Designing an antibody Fv against the toxin CcdB

The surface of CcdB that this antibody covers is mostly loop. Along it, a lysine and a glutamine lie among prolines, alanines and a leucine, with backbone groups available for hydrogen bonds and hydrophobic residues from strands and a helix nearby. CcdB is a bacterial toxin that poisons DNA gyrase.

The target sequence is: MARFDVFLGSGNAPYLLDVQANELSDLNTRVVVPLIPVSEAPKPAQALNPIFKVDGAQCVMVTQYLAAIPAKTLKKATCSLADRRDEITAALDLLFFGF

The starting Fv is: VH: EVKLEESGGGLVQPGGSMKLSCAASGFTFSDFYMNWVRQSPEKGLEWVAEILNKYYGYAIYYAESVKERFTILRDDSKSSVYLQMNSLRAEDTGIYYCSRLRDTLSRGFYFGMDVWGAGTTVTVSS VL: DIQMTQSPTSLSASVGETVTITCRTSENVYSKLTWYQQKQGKSPQVLVYNAKNLADGVPSRFSGSGSGTQYSLKINSLQPEDFGTYYCQHLYGFPSTFGGGTKLEIK

The two are predicted to dock like this:
């Protein structure tokens, strides 16, 4: 598993974006952010909540819902958003630093 | 000057149709989420519909009370938002405002609807 | 939909008094709550945003407070220009519902 991989979620979070640094891949947990279809997501704010196409659906990165989960619950990645890394890191920076 | 101006209200019979227009000026219309909010003495302010900007694919949301009867539309080239109202009922009577909401957190959409028009009155009566 | 219960529905008070208006939500709105003032014949104007932040030009006698499902707007030292109707709105999700309003009348 690698940073910016997208995994299938469960329950309220159909997709999970891995945002944890690759240097920390030996930890028992991963920090993930849910990707939620725009029709079901909280109202998005540009920059905080970038939008991505995942399995044909427009999904919002709900950055403020980030969570740590057991690494073993992450199975096979469905895709990678590494080509959009600048948007993802900008959203995380906005969450943690306010700009 | 930042302005929103609604038009198209009037008297209509139950089951009829009406289209409201809202013209915007003085700001970058395409950046904003646009809303219709109505007001009656019985219910006060009632959110009706929202249309997001191009970045979010113009995603649309409706109040349950108007879903499948009303259609919100926007035309960024004309800096305008519209509300097509069909199958009108007496409970749709009220003053209809358009308003804007920012799409960013700076003074963002959590600030609220900072600019409203003066409203246009819709009366649904036989 | 998040239900917004605003109380009281109406309120009469004298100049100089302190009044409090409350807004209860059916679920947590995470302080994404805006208070509007609407004077008769006018459209609403933002008074307080994010539950407690005053909009530019709003007098300091207004204050917002609360969290979770319960929020309040307080007006200290009520002035004649403060009469009108006050609404709360959450901006947490869809739909962004309003409270039923509080009409403030000056005795």
């Amino acid at each position: 598993m690698a940073r910016f991989d997208v995994f299938l979620g469960s329950g309220n979070a159909p997709y999970l974006l891995d945002v944890q640094a690759n240097e920390l891949s030996d930890l028992n947990t991963r920090v993930v952010v849910p990707l939620i279809p725009v029709s079901e997501a909280p109202k998005p704010a540009q920059a905080l909540n970038p939008i991505f196409k995942v399995d044909g659906a427009q999904c919002v990165m709900v950055t403020q819902y980030l969570a740590a989960i057991p690494a073993k619950t992450l199975k096979k990645a469905t895709c990678s958003l590494a080509d959009r890394r600048d948007e993802i890191t900008a959203a995380l920076d906005l969450l943690f630093f306010g700009f | 000057e930042v302005k929103l101006e609604e038009s198209g209200g009037g008297l209509v019979q139950p089951g009829g149709s009406m289209k409201l227009s809202c013209a915007a000026s003085g700001f970058t219309f395409s950046d904003f989420y646009m809303n219709w909010v109505r007001q009656s003495p019985e219910k006060g302010l009632e959110w009706v519909a929202e249309i997001l900007n191009k970045y979010y694919g113009y995603a649309i949301y409706y109040a349950e009370s108007v879903k499948e009867r009303f259609t919100i539309l926007r035309d960024d080239s004309k800096s305008s938002v519209y509300l097509q109202m069909n199958s009108l009922r007496a409970e749709d009577t009220g003053i209809y405002y358009c308003s804007r909401l920012r799409d960013t957190l700076s003074r963002g959409f959590y600030f609220g609807m900072d600019v409203w028009g003066a409203g246009t009155t819709v009366t649904v009566s036989s | 939909d998040i239900q917004m219960t605003q109380s009281p529905t109406s309120l009469s008070a004298s100049v100089g008094e302190t009044v409090t208006i409350t807004c209860r939500t059916s679920e947590n709105v995470y302080s994404k709550l805006t208070w509007y003032q609407q004077k008769q014949g006018k459209s609403p104007q933002v008074l307080v945003y994010n539950a407690k932040n005053l909009a530019d030009g709003v007098p300091s006698r207004f204050s917002g407070s609360g969290s979770g499902t319960q929020y309040s707007l307080k007006i200290n030292s009520l002035q004649p220009e403060d009469f009108g109707t006050y609404y709360c709105q959450h901006l947490y999700g869809f739909p962004s519902t309003f409270g039923g309003g509080t009409k403030l009348e000056i005795k």

Residues are numbered sequentially along each chain, not by an antibody scheme. All structures and outcomes here are computed predictions, and none has been checked by experiment. Each trial makes one or two swaps in the template, the best design so far.

Trial 1 makes the heavy-chain swap K54→E in CDR-H2, where the lysine has no lasting contact with CcdB. The modelled interface improves, and this design becomes the template. The glutamate has no steady partner either, so contacts do not explain the gain, although the change in charge may matter.

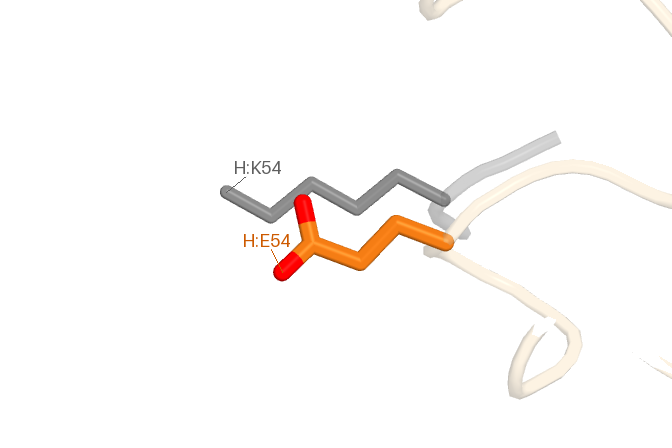
Heavy-chain K54→E, with the old side chain gray and the new one orange; target residues, blue in close-ups, are too distant to appear here. Dashes in these pictures mark polar contacts in a single prediction; some don't hold up in repeat predictions, and the text doesn't count them.

Trial 2 is heavy-chain Y56→M. This CDR-H2 tyrosine rests against target P44, Q46 and I51 and hydrogen-bonds to the backbone of Q46 and N49. The swap is predicted to be strongly deleterious, and the Fv can no longer be placed reliably on CcdB. Methionine is hydrophobic, but it probably cannot replace a flat ring tipped with a hydroxyl.

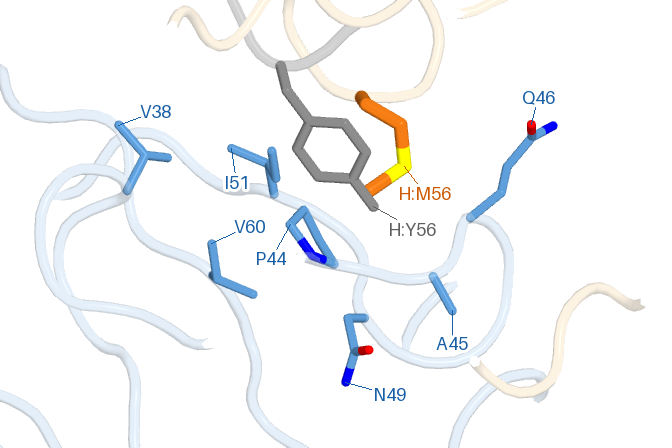
Heavy-chain Y56→M, with target P44, Q46, N49 and I51 among the residues shown.

Trial 3 combines heavy-chain Y55→K + G108→A. Y55, in CDR-H2, covers target Q46, P50 and I51 and hydrogen-bonds to the I51 backbone, while G108 in CDR-H3 only grazes target A45, L48 and L94. The modelled interface deteriorates sharply, leaving no trustworthy binding arrangement. Loss of the tyrosine is a plausible cause, but this pair cannot separate the two swaps.

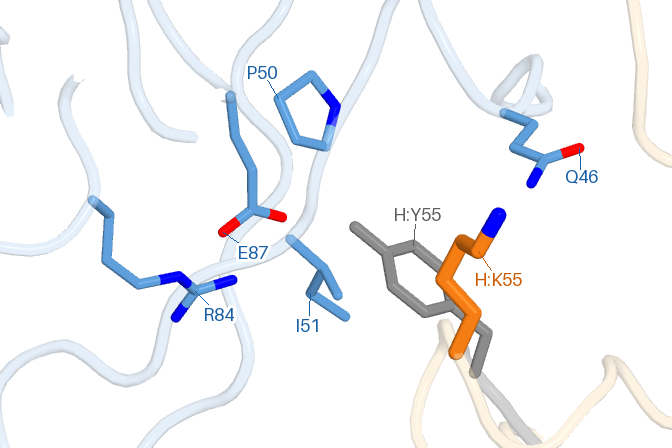
Heavy-chain Y55→K beside target Q46, P50, I51, R84 and E87.

Trial 4 turns to CDR-L3 with light-chain G93→F, replacing a glycine that brushes target K43. The swap is predicted to be neutral and is not kept. The new ring reaches target E40, A41 and P42, so covering more of this edge of the site apparently adds little.

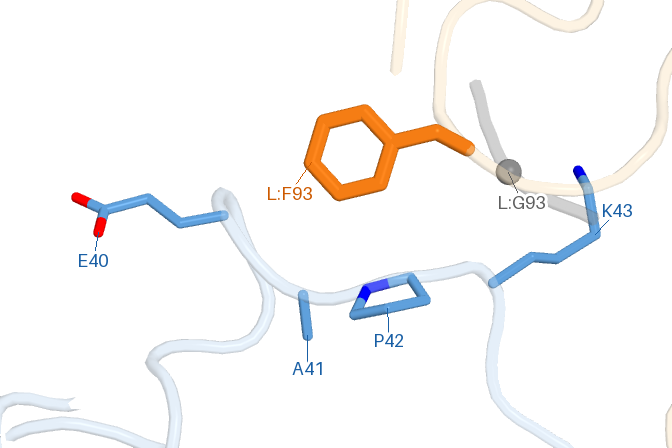
Light-chain G93→F beside target E40, A41, P42 and K43.

Trial 5 pairs heavy-chain L52→F + L105→F. L52 in CDR-H2 sits against target P44, and L105 in CDR-H3 just reaches target A47. The result is expected to be a weaker binder, so the template stands. F52 still meets P44, as heavy-chain Y110 now does, and F105 lies against target Q46. The larger rings may fit less comfortably, though neither can be blamed alone.

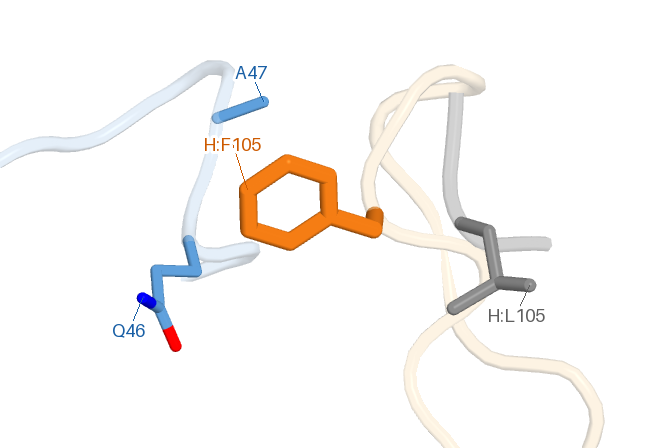
Heavy-chain L105→F beside target Q46 and A47.

Trial 6, heavy-chain Y56→L, replaces the tyrosine that contacts target P44, Q46, N49 and I51. The modelled interface deteriorates severely, and no dependable complex emerges. Like methionine, leucine lacks both ring and hydroxyl, which suggests that hydrophobicity alone is insufficient here.

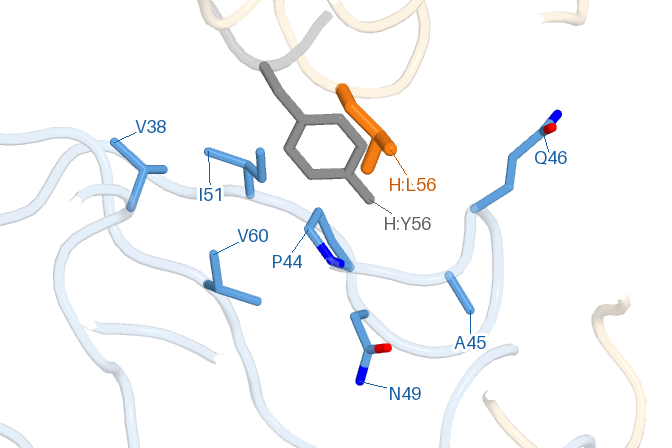
Heavy-chain Y56→L, with target residues including P44, Q46, N49 and I51.

Trial 7 makes two CDR-H3 swaps, heavy-chain L105→F + G112→L. L105 skims target A47, and G112 has no stable contact. The pair is predicted to be beneficial and joins the template. F105 only brushes target L48 and L94, and L112 finds no steady partner. Elsewhere, however, heavy-chain F111 settles against target K43 and P44, and heavy-chain D103 hydrogen-bonds to the backbone of target Q46. Replacing a flexible glycine may favor a loop shape that presents these neighbors better.

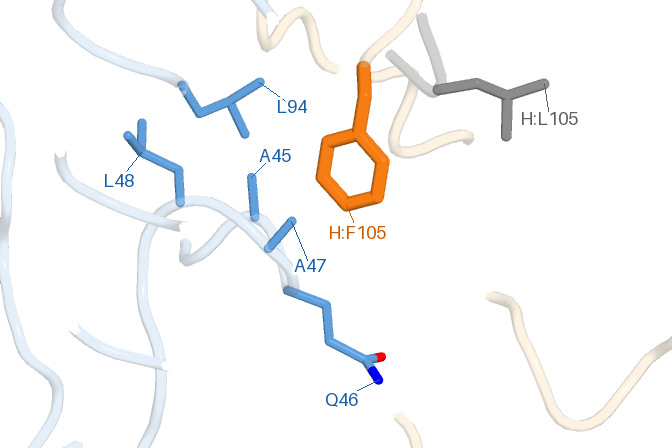
Heavy-chain L105→F near target A47, L48 and L94, with the old binder superimposed on the new pose.

Trial 8 is heavy-chain Y58→N, at a CDR-H2 position with no sustained target contact. The modelled interface is essentially unchanged, and the template keeps its tyrosine. Asparagine does not engage CcdB either, which probably explains the tolerance.

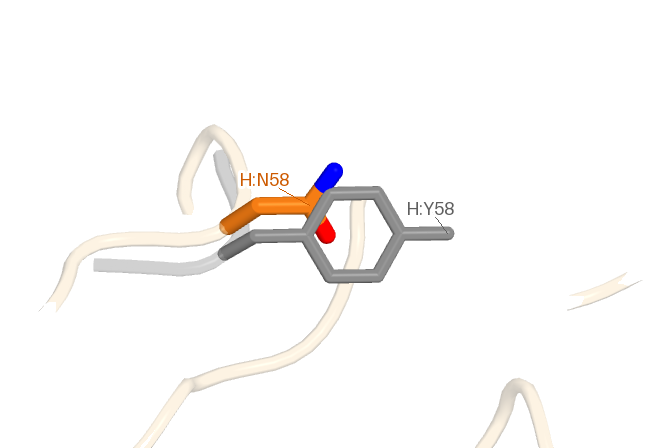
Heavy-chain Y58→N, with no target residue near enough to show.

Trial 9 joins heavy-chain Y33→V + light-chain Y92→V. Y33 in CDR-H1 lies along target K43 and hydrogen-bonds to the backbone of P44, while Y92 in CDR-L3 hydrogen-bonds to target Y65. This design is expected to be a far weaker binder, and its position on CcdB is uncertain. Valine's side chain can supply neither hydrogen bond nor a broad face for the lysine, a likely reason, though the two losses are confounded.

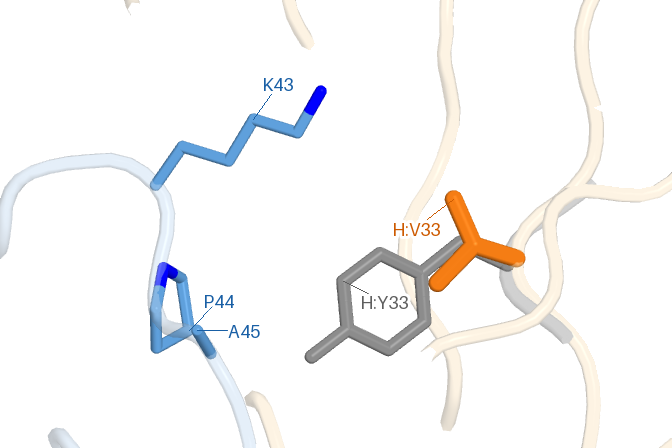
Heavy-chain Y33→V beside target K43, P44 and A45.

Trial 10, heavy-chain Y110→G, removes a CDR-H3 ring that has no regular contact with CcdB. The swap is predicted to be neutral, and the template stays. Glycine makes no steady contact, and hydrogen bonds disappear between heavy-chain Y56 and the target A45 backbone, heavy-chain D103 and the target Q46 backbone, and light-chain Y92 and target Y65. These bonds may be dispensable, or their loss may be offset.

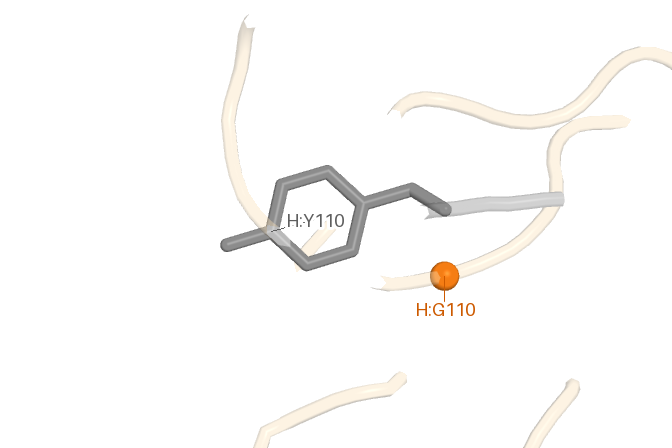
Heavy-chain Y110→G, with no target residue within drawing range.

Trial 11 makes heavy-chain Y55→S, at the tyrosine that spans target Q46, P50 and I51 and bonds to the I51 backbone. The swap is predicted to be highly deleterious. Serine scarcely reaches I51. Heavy-chain D31, Y33 and N53 pick up contacts with target Q46, while heavy-chain Y61 and L101 and light-chain Y92 lose theirs with target S39, K43 and Y65, respectively. This single swap isolates the importance of Y55, probably for its reach and broad packing surface.

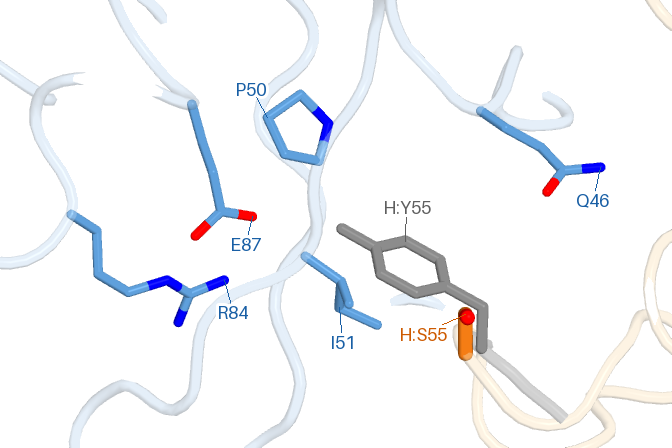
Heavy-chain Y55→S beside target Q46, P50, I51, R84 and E87.

Trial 12 combines heavy-chain F105→L + light-chain K32→S. F105 lightly touches target L48 and L94, and K32 in CDR-L1 has no consistent partner. The modelled interface holds about level, and neither swap is adopted. The restored leucine nestles against target A45 and L48, while heavy-chain Y61 loses target S39. Since F105 seems unnecessary, G112→L is the likelier source of the gain in trial 7.

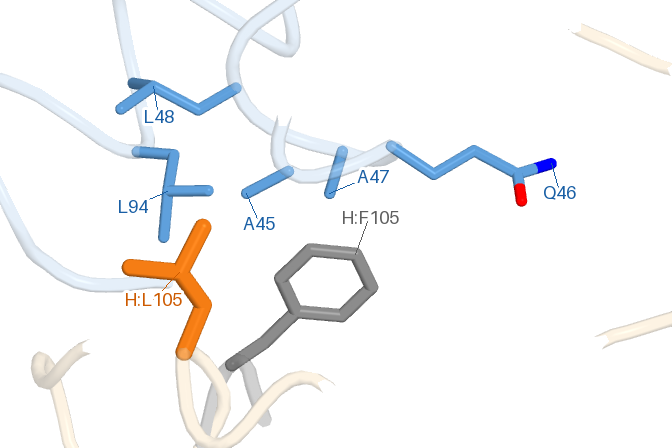
Heavy-chain F105→L, with target residues including A45, L48 and L94.

Trial 13 makes light-chain Y92→K + F94→D in CDR-L3. Y92 hydrogen-bonds to target Y65, and F94 presses against target K43. A much weaker binder is expected, even though D94 forms a salt bridge with K43. K92 has no steady contact, heavy-chain F111 leaves target P44, and heavy-chain Y56 trades its bond to the target A45 backbone for packing on V38 and V60. Heavy-chain E50 already pairs with K43 in the starting design, so a ring against the lysine's hydrocarbon stem may be worth more than another acid.

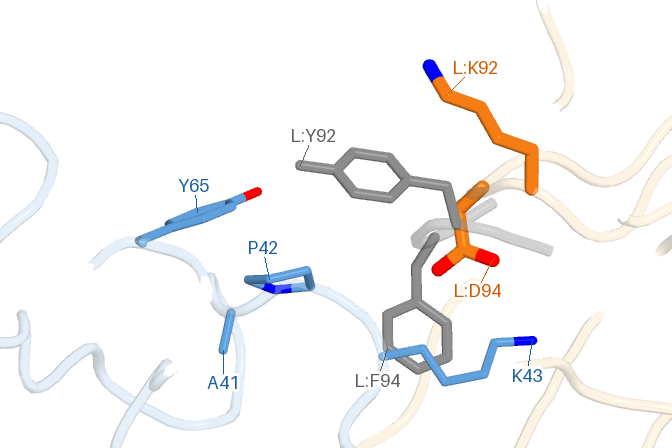
Light-chain Y92→K + F94→D beside target A41, P42, K43 and Y65.

Trial 14 is heavy-chain F109→Y + light-chain Y92→R. F109 in CDR-H3 leans on target L48 and L94, and Y92 bonds to target Y65. Together the swaps are predicted to be neutral, leaving the template as it is. Y109 contacts target A45 and L48 and hydrogen-bonds to the K43 backbone, R92 has no lasting partner, and heavy-chain Y56 gains target V60. Gains and losses may cancel, but tolerance of a positive residue at light-chain 92 points tentatively to F94→D as the problem in trial 13.

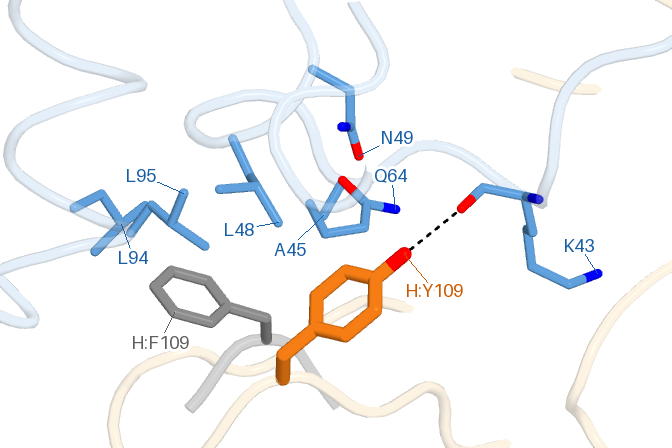
Heavy-chain F109→Y, with target residues including K43, A45, L48 and L94.

Trial 15 combines heavy-chain F105→L + Y110→G. F105 grazes target L48 and L94, while Y110 has no steady hold on CcdB. The modelled interface improves, giving a new template. L105 fits against target A45, L48 and F99, and heavy-chain N53 hydrogen-bonds to target Q46, although the bonds lost in trial 10 disappear again. Each swap appeared earlier in a neutral trial, so the benefit seems to need both. Perhaps the glycine lets CDR-H3 bend enough to seat the leucine on this hydrophobic patch.

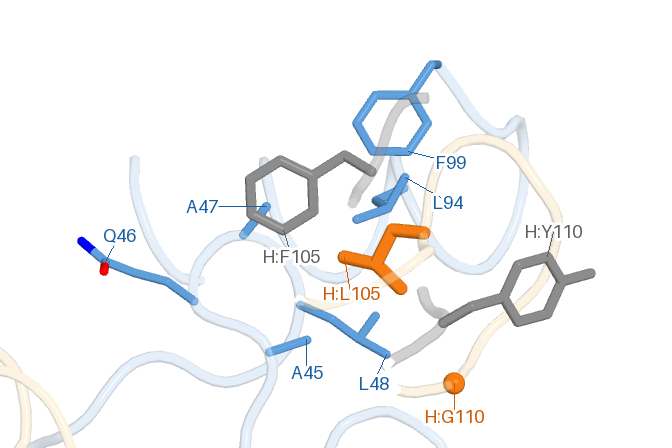
Heavy-chain F105→L + Y110→G, with target residues including A45, L48, L94 and F99.

Trial 16 makes heavy-chain Y56→W + F111→L. Y56 contacts target P44, Q46, N49 and I51, and F111 covers target K43, P44 and A45. The pair is predicted to be severely deleterious, with no reliable placement of the Fv. Tryptophan may be too bulky and lacks the tyrosine hydroxyl, while leucine offers less surface than phenylalanine. Either swap could be responsible.

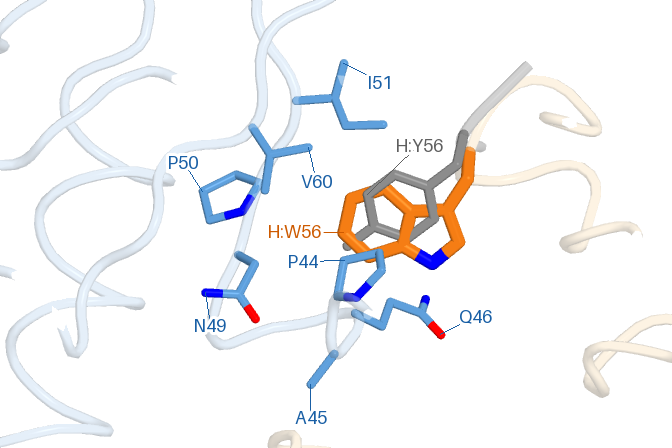
Heavy-chain Y56→W, with target residues including P44, Q46, N49 and I51.

The best design overall is the template from trial 15, which carries heavy-chain K54→E + Y110→G + G112→L, with position 105 back to leucine. Its interface is modelled with confidence, and it is expected to be a much stronger binder than the starting Fv.

Its sequence is: VH: EVKLEESGGGLVQPGGSMKLSCAASGFTFSDFYMNWVRQSPEKGLEWVAEILNEYYGYAIYYAESVKERFTILRDDSKSSVYLQMNSLRAEDTGIYYCSRLRDTLSRGFGFLMDVWGAGTTVTVSS VL: DIQMTQSPTSLSASVGETVTITCRTSENVYSKLTWYQQKQGKSPQVLVYNAKNLADGVPSRFSGSGSGTQYSLKINSLQPEDFGTYYCQHLYGFPSTFGGGTKLEIK

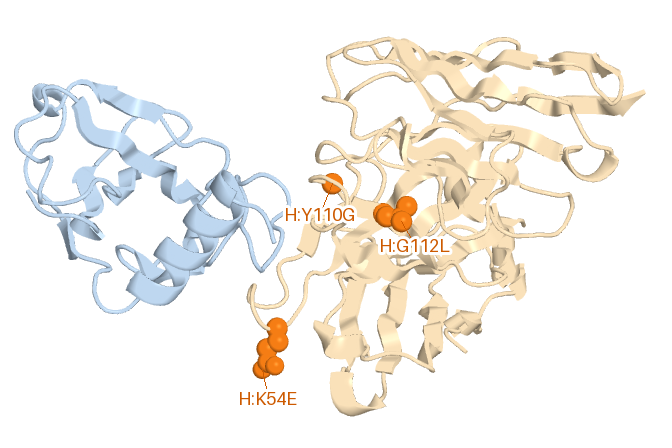
The final complex, with CcdB pale blue, the Fv pale orange and side chains that differ from the start as orange spheres.

The predictions favor a binder that grips the target stretch from K43 to I51 with aromatic side chains. Heavy-chain 55 and 56 are best left as tyrosines, which combine packing with hydrogen bonds to the target backbone. Around target K43 and P44, the favored design has an acid at heavy-chain E50, leucines at heavy-chain 52 and 101, and rings at heavy-chain Y33 and F111 and light-chain F94, though these rings were only changed in paired swaps. Heavy-chain L105 suits the patch at target A45, L48 and F99, particularly alongside G110.

The predictions disfavor smaller or nonaromatic replacements for the central tyrosines and, less certainly, trading the packing around K43 for extra charge. They favor keeping that core and tuning nearby heavy-chain positions such as 54, 110 and 112, which have no steady contact with CcdB but may influence how the loops meet it.